Interviewer: The target is an SRPBCC domain-containing protein from Pseudomonadota.

Target sequence: MVATTSAAVQRNERTVVITRVFDAPRELVWKAWTDPRHVAQWWGPQGFTNPVCEMDVRPGGALRIVMRAPDGAEHPMRGVFREILEPERLVFIAVAEDENGSPLLEALTTVTFAEQGGKTKLNVHARAVGLAVVAERMLEGMQAGWTQSLERLEAHMAGA

Starting minibinder: SQEKFNELMEKASEIIDKIMKPIYEEYVKSGSEESEATYNNKFVMLMFLYISLYRILKKIYLGQ

The predicted pose of the binder on its target:
């Protein structure tokens, strides 16, 4: 049984909070999060690619990412940036969609970037609400998915 | 039908739980980076298979 408990567990809602230290200056980690050419290289679970990665990084600007799984299935997401405080805070709301554009899950994601002795302490706070029955499993997988994405970001930063 | 769609999605969910239970228990017990990676990899894989199944079953039983 996968643990589903949290302090105010609702089956259609989940909050993920991950803190991770990156061996890179804050400005470079910020760039990796706000340049779609970088985001396309690290976004998503292991083995995924991002054939569409469009980002207008300003308050009210649009966000559109299409992830492609190893089996070729595409997973679109659309959103809007809410706050941009370069280089320390990024907030966006996004909806994961099915193949027909119907909403599956909506998430508000807050990313903060703090200097830590020449490194960057990154915090990802993602609060999501399921909008379809399939989202129950998506919510349960958010922790694992974000962990893998941040591992990919770390590898991306190291190869830069 | 909606009834058959719901039944099959529920069965898939039960299968996922059965597969993940021992993997989760090993991760909790050991706390190792290896067991965490195994848990994360397997869960992500099963989640995307579940989404793929959802898409297929919608077409078959709900005409979507």
């Amino acid at each position: 049984m996968v643990a589903t408990t949290s302090a105010a567990v609702q089956r259609n809602e989940r909050t993920v909070v991950i803190t991770r230290v990156f061996d890179a200056p804050r400005e470079l980690v910020w760039k990796a999060w706000t340049d779609p050419r970088h985001v396309a290289q690290w976004w998503g679970p292991q083995g995924f690619t991002n054939p569409v990665c469009e980002m207008d990084v300003r308050p009210g600007g649009a966000l559109r990412i299409v992830m492609r799984a190893p089996d070729g299935a595409e997973h679109p997401m659309r959103g809007v940036f809410r706050e941009i405080l370069e280089p320390e805070r990024l907030v966006f709301i996004a909806v994961a969609e099915d193949e027909n554009g119907s909403p599956l899950l909506e998430a508000l994601t807050t990313v903060t970037f703090a200097e830590q002795g020449g490194k960057t302490k990154l915090n990802v706070h993602a609060r999501a609400v399921g909008l379809a029955v399939v989202a129950e499993r998506m919510l349960e997988g958010m922790q694992a998915g974000w962990t893998q994405s941040l591992e990919r970001l770390e590898a991306h930063m190291a190869g830069a | 039908s909606q009834e058959k769609f719901n039944e099959l999605m529920e069965k898939a969910s039960e299968i996922i739980d059965k597969i993940m239970k021992p993997i989760y228990e090993e991760y909790v017990k050991s706390g190792s980076e290896e067991s965490e990676a195994t848990y994360n990899n397997k869960f992500v894989m099963l989640m995307f298979l579940y989404i793929s199944l959802y898409r297929i079953l919608k077409k078959i039983y709900l005409g979507q």

Designer: Every structure and outcome here is computed, and none is measured.

Interviewer: In the binder's first helix, Ile16 rests against the target's Arg137. What happens with Ile16Leu?

Designer: The variant ranks worse, so Ile16 stays. Leucine still touches Arg137, which leaves the drop unexplained by contacts. The two side chains are equally large but branch at different points, so shape may matter.

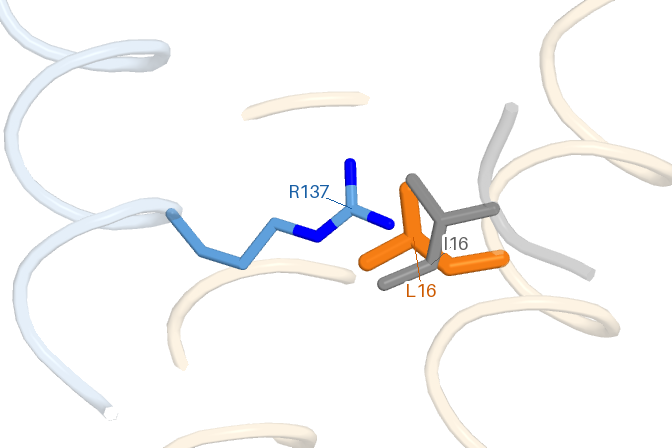
Ile16Leu beside the target's Arg137, with the old side chain in gray, the new one in orange and the target in blue. The close-ups each come from a single predicted structure, whose polar contacts are dashed; the text goes by what most predictions agree on, which may be fewer bonds.

Interviewer: What about Phe43Gln, in the second helix? The phenylalanine lies against Glu140 and Gly141 of the target.

Designer: That ranks better and becomes the working design. Glutamine keeps those contacts, reaches the target's Ala144 and hydrogen-bonds to the backbone of Glu140. A polar amide probably suits the edge of this acidic residue better than an aromatic ring does.

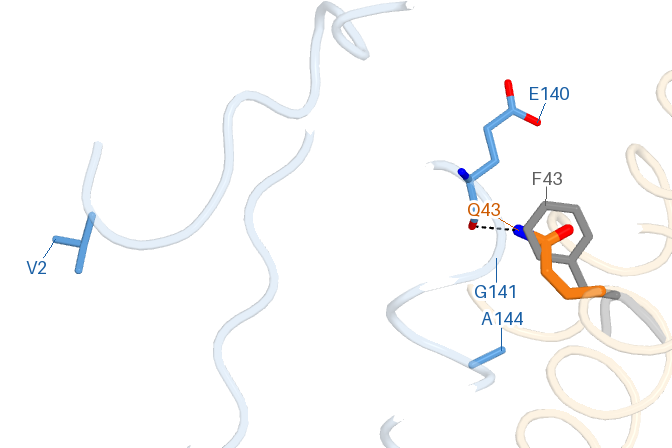
Phe43Gln with the target's Val2, Glu140, Gly141 and Ala144.

Interviewer: Thr38, also in the second helix, has no lasting contact with the target. How does Thr38Ile fare?

Designer: About the same as the working design, and it isn't kept. Isoleucine finds no stable partner either, so the added hydrophobic surface seems to have nothing to act on.

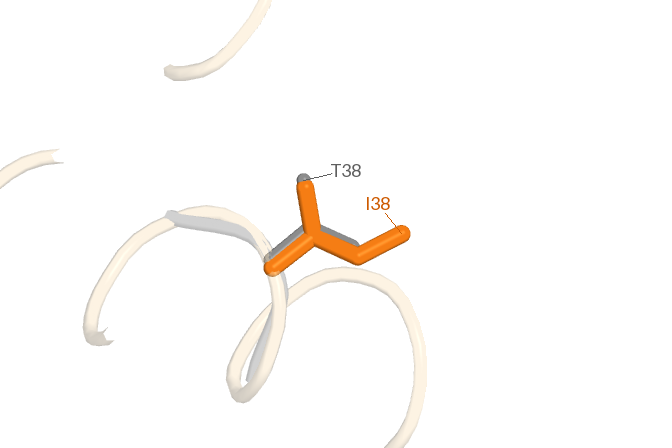
Thr38Ile, with no target residue near enough to be drawn.

Interviewer: Gln43Asn shortens the binder side chain that bonds to the Glu140 backbone and touches Gly141 and Ala144. What follows?

Designer: The ranking hardly moves, and Gln43 stays. Asparagine touches only the target's Ala144 and lacks the hydrogen bond. So that bond looks dispensable, and the earlier gain may owe more to swapping the ring for a smaller, polar group.

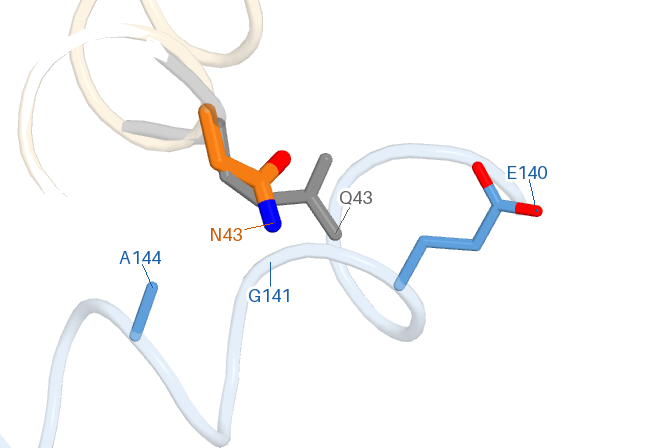
Gln43Asn with the target's Glu140, Gly141 and Ala144.

Interviewer: And Ile16Thr, where the binder's isoleucine leans on the target's Arg137?

Designer: It comes out level, so the isoleucine remains. Threonine also touches Arg137. Like isoleucine, and unlike leucine, it branches at the first side-chain carbon, which suggests that this shape counts for more than hydrophobicity here.

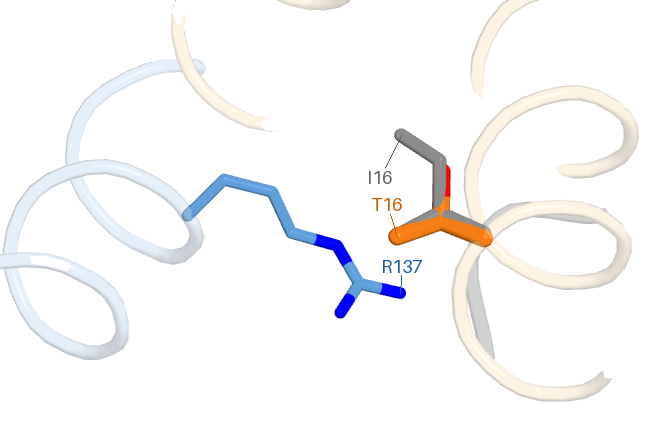
Ile16Thr next to the target's Arg137.

Interviewer: Asn40, in the second helix, sits against the target's Ala144. What does Asn40Ser do?

Designer: This variant ranks worse and is dropped. Serine gains a hydrogen bond to the target's Gln148 but gives up Ala144. The likely reading is that covering the alanine is worth more than a polar bond that water could supply just as well.

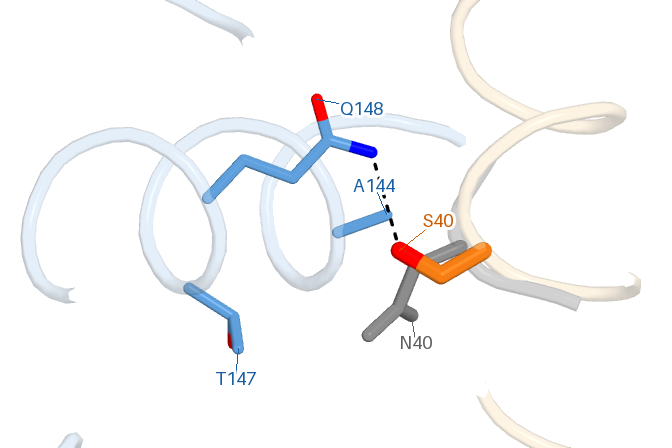
Asn40Ser with the target's Ala144, Thr147 and Gln148.

Interviewer: Farther along that helix, Lys58 forms salt bridges with Asp98 and Glu99 in a target loop. What about Lys58Met?

Designer: There is no real change in rank, and Lys58 is retained. Methionine makes no persistent contact, and the binder's Arg55 also loses its hold on Glu99. However, the binder's Lys59 now pairs with Glu99, which may compensate.

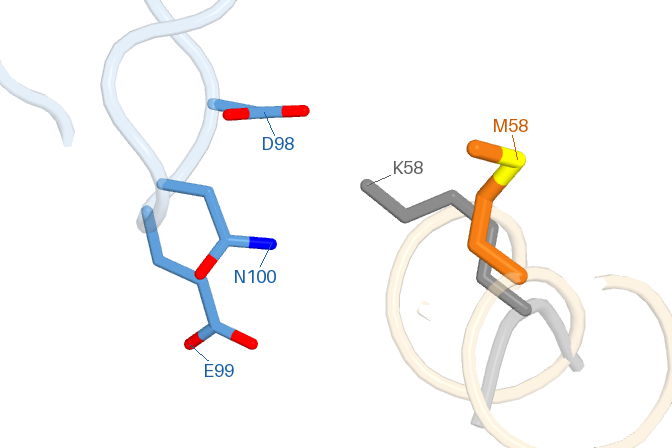
Lys58Met with the target's Asp98, Glu99 and Asn100.

Interviewer: Lys58Glu replaces the same lysine, the partner of Asp98 and Glu99. How does it compare?

Designer: It ranks far worse and is discarded. Glutamate has no steady partner, Lys59 again takes over Glu99 from Arg55, and the binder's Phe48 loses the target's Met67. Since neutral methionine is tolerated with much the same rearrangement, the probable cause is repulsion from the acidic loop.

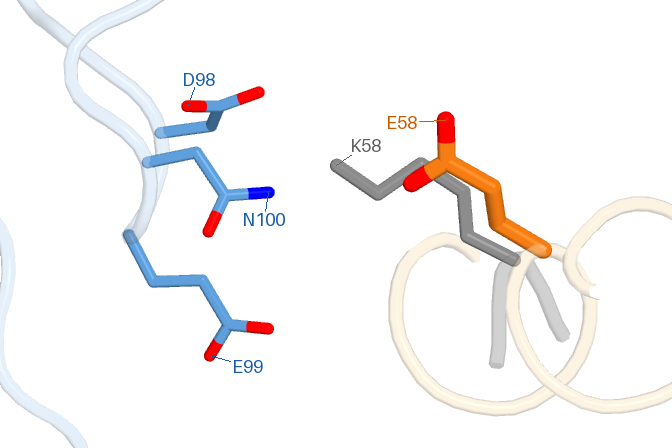
Lys58Glu with the target's Asp98, Glu99 and Asn100.

Interviewer: Tyr50, in the second helix, lies against the target's Val134 and Arg137. What comes of Tyr50Glu?

Designer: A better ranking, so the working design now carries Phe43Gln/Tyr50Glu. Glutamate keeps both contacts and adds a salt bridge to Arg137, while the binder's Phe5 and Tyr54 pick up the target's Val133. The charge pairing could help, or removing the bulky ring could let the helices settle closer.

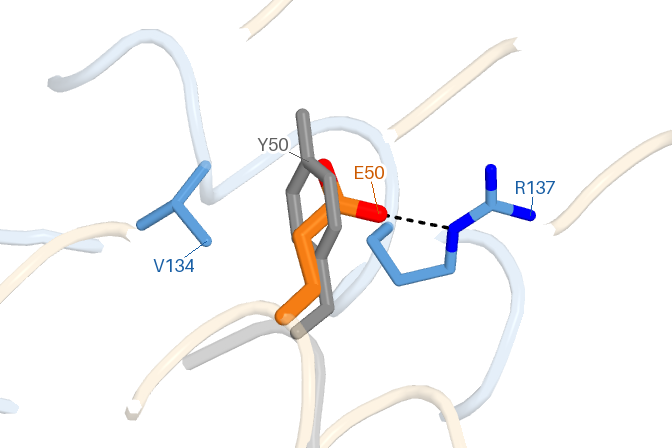
Tyr50Glu with the target's Val134 and Arg137.

Interviewer: Then take Glu50Ala, at the glutamate that touches Val134 and pairs with Arg137.

Designer: The two rank about equally, and Glu50 stays. Alanine touches only the target's Arg137, with no salt bridge. That points to the removal of tyrosine, more than the added charge, as the source of the gain.

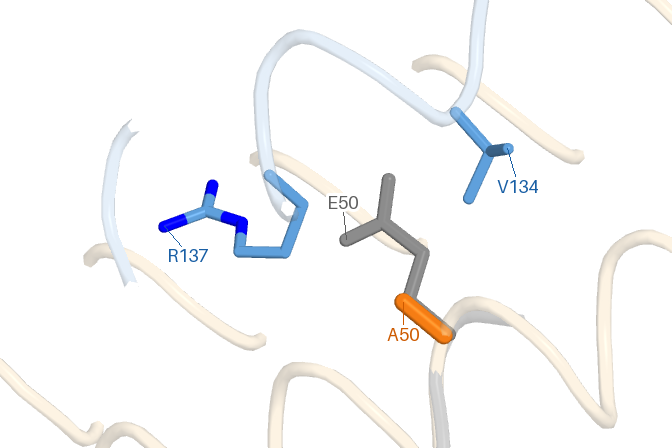
Glu50Ala with the target's Val134 and Arg137.

Interviewer: Met47, midway along the second helix, nestles against the target's Arg137, Met138 and Gly141. How does Met47Trp do?

Designer: Far worse, so methionine is kept. Tryptophan touches Met138 and Gly141 but not Arg137. The binder's Ile51 gains the target's His75, while its Phe48 loses Met67 and its Tyr54 loses Val133. The large, rigid ring probably shifts the helix out of a fit that flexible methionine allows.

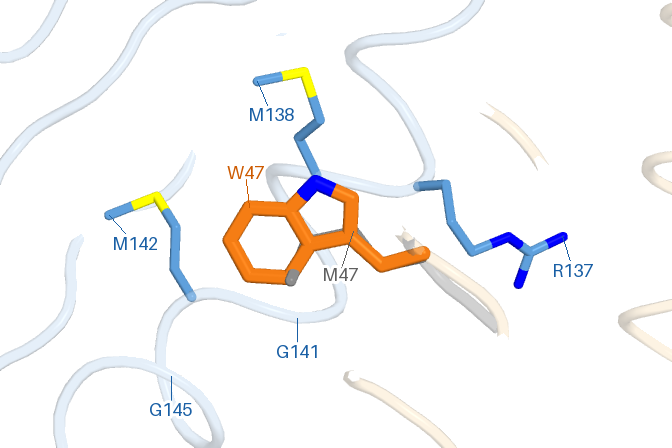
Met47Trp with the target's Arg137, Met138, Gly141, Met142 and Gly145.

Interviewer: What about Asn40Met, where the binder's asparagine covers the target's Ala144?

Designer: The rank is essentially unchanged, and the mutation isn't adopted. Methionine holds on to Ala144 and extends to the target's Thr147. Alongside the serine result, this suggests that reaching Ala144 matters, whereas the extra contact adds little.

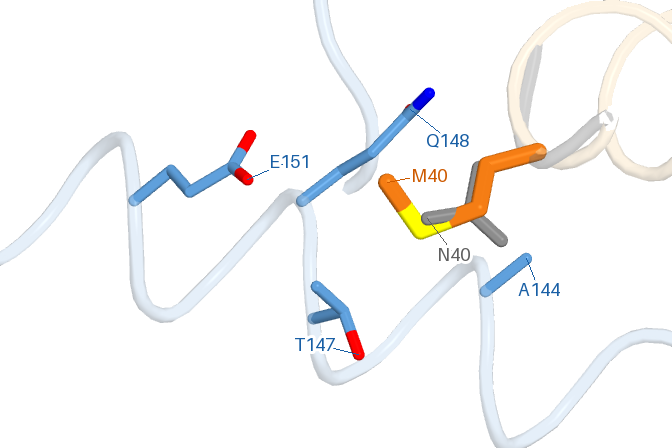
Asn40Met with the target's Ala144, Thr147, Gln148 and Glu151.

Interviewer: Val44, one helical turn along, touches the target's Pro45 and Ala144. What is the result of Val44Ala?

Designer: It ranks far worse, and Val44 stays. The prediction no longer places the binder reliably, so there are no new contacts to interpret. Valine's methyl groups presumably fill a space between the target's loop and helix that alanine cannot.

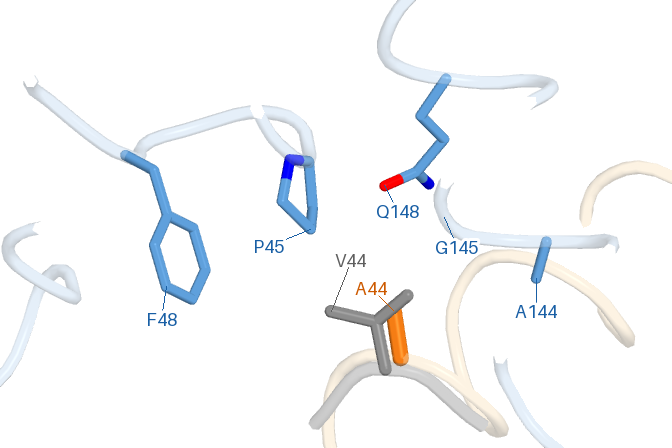
Val44Ala with the target's Pro45, Phe48, Ala144, Gly145 and Gln148.

Interviewer: And Met47Ser, at the methionine that meets the target's Arg137, Met138 and Gly141?

Designer: This one falls far below the working design and is set aside. Serine only grazes Arg137. The binder's Phe5 and Tyr54 both lose the target's Val133, and Glu50 loses Val134. With tryptophan also ranking so poorly, the site seems to need a nonpolar side chain that fills it without crowding it.

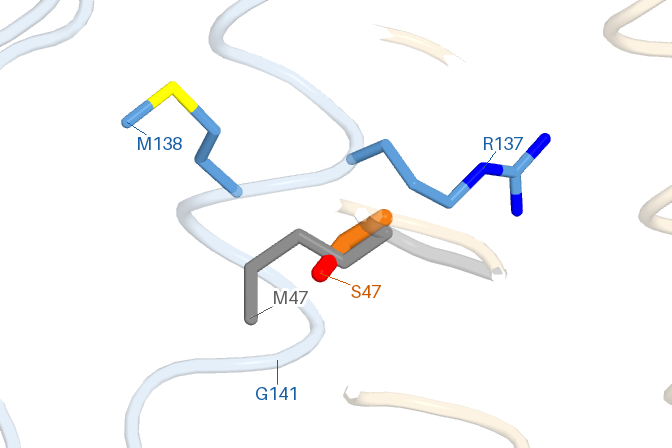
Met47Ser with the target's Arg137, Met138 and Gly141.

Interviewer: In the first helix, Ser13 hydrogen-bonds to the target's Arg137 through both side chain and backbone. What does Ser13Tyr bring?

Designer: No appreciable difference in rank, so serine remains. Tyrosine keeps the backbone bond, lies against the target's Glu136 and Arg137, and hydrogen-bonds to Glu136. It lacks serine's side-chain bond to Arg137, and the binder's Glu50 loses Val134, so gains and losses may cancel.

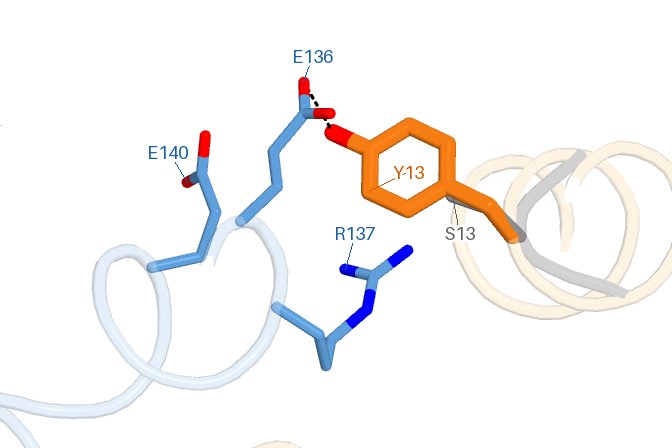
Ser13Tyr with the target's Glu136, Arg137 and Glu140.

Interviewer: The binder's Phe48, in the second helix, touches Met67, His75 and the target's own Phe48. How does Phe48Leu rank?

Designer: On a par with the working design, which keeps its phenylalanine. Leucine touches the target's Phe48 and Ala69, and the binder's Ile51 gains His75. Meanwhile Met47 loses the target's Gly141, Glu50 loses Val134, and Arg55 loses its hydrogen bond to His75. A sizeable aliphatic group appears able to stand in for the ring.

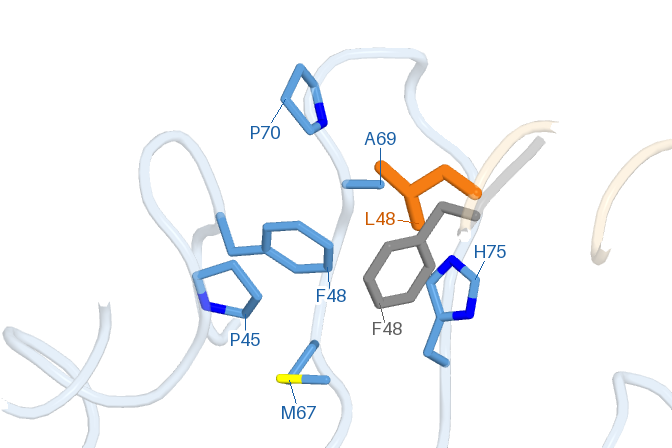
Phe48Leu with the target's Pro45, Phe48, Met67, Ala69, Pro70 and His75.

Interviewer: What about Phe48Ala, at that same ring against the target's Phe48, Met67 and His75?

Designer: Alanine ranks worse and isn't carried forward. It makes no lasting target contact. As with leucine, the binder's Ile51 gains His75, Glu50 loses Val134 and Arg55 loses its His75 bond. Because those shifts are shared, the drop most likely comes from leaving the hydrophobic patch uncovered.

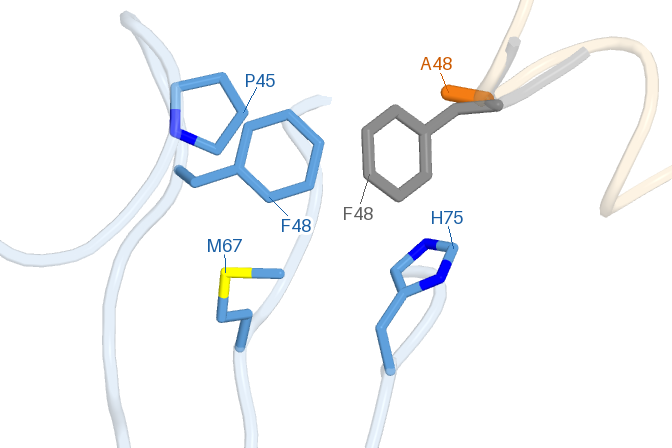
Phe48Ala with the target's Pro45, Phe48, Met67 and His75.

Interviewer: Which design comes out best overall?

Designer: The one carrying Phe43Gln/Tyr50Glu. It ranks far better than the starting design, and its interface is predicted with confidence.

Final sequence: SQEKFNELMEKASEIIDKIMKPIYEEYVKSGSEESEATYNNKQVMLMFLEISLYRILKKIYLGQ

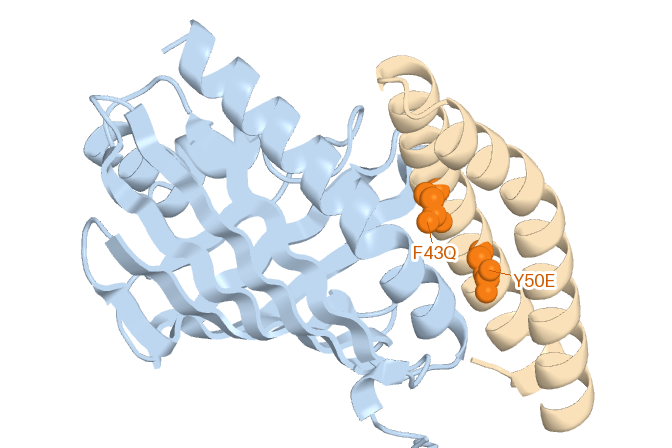
The final complex, with the target in pale blue, the binder in pale orange and the side chains that differ from the start as orange spheres.

Interviewer: So what does this target want from a binder?

Designer: The predictions favor a well-fitted hydrophobic core on the binder's second helix. They favor valine at position 44 against the target's Pro45 and Ala144, methionine at 47 against Arg137, Met138 and Gly141, and phenylalanine or leucine at 48 against the target's Phe48. Shrinking these to alanine or serine is costly, and so is tryptophan at 47.

Around that core, they favor an amide over phenylalanine at binder position 43, and glutamate or alanine over tyrosine at 50. Position 40 does best with a side chain that reaches the target's Ala144, and 16 with isoleucine or threonine over leucine. The binder's Ser13 and Asp17 also engage Arg137 in the model, though tyrosine serves equally at 13 and Asp17 is untested.

Near the target's Asp98 and Glu99, the predictions favor a positive or neutral residue at binder position 58, with negative charge the thing to avoid. Throughout, fit and the absence of repulsion appear to matter more to predicted binding than any single added hydrogen bond or salt bridge.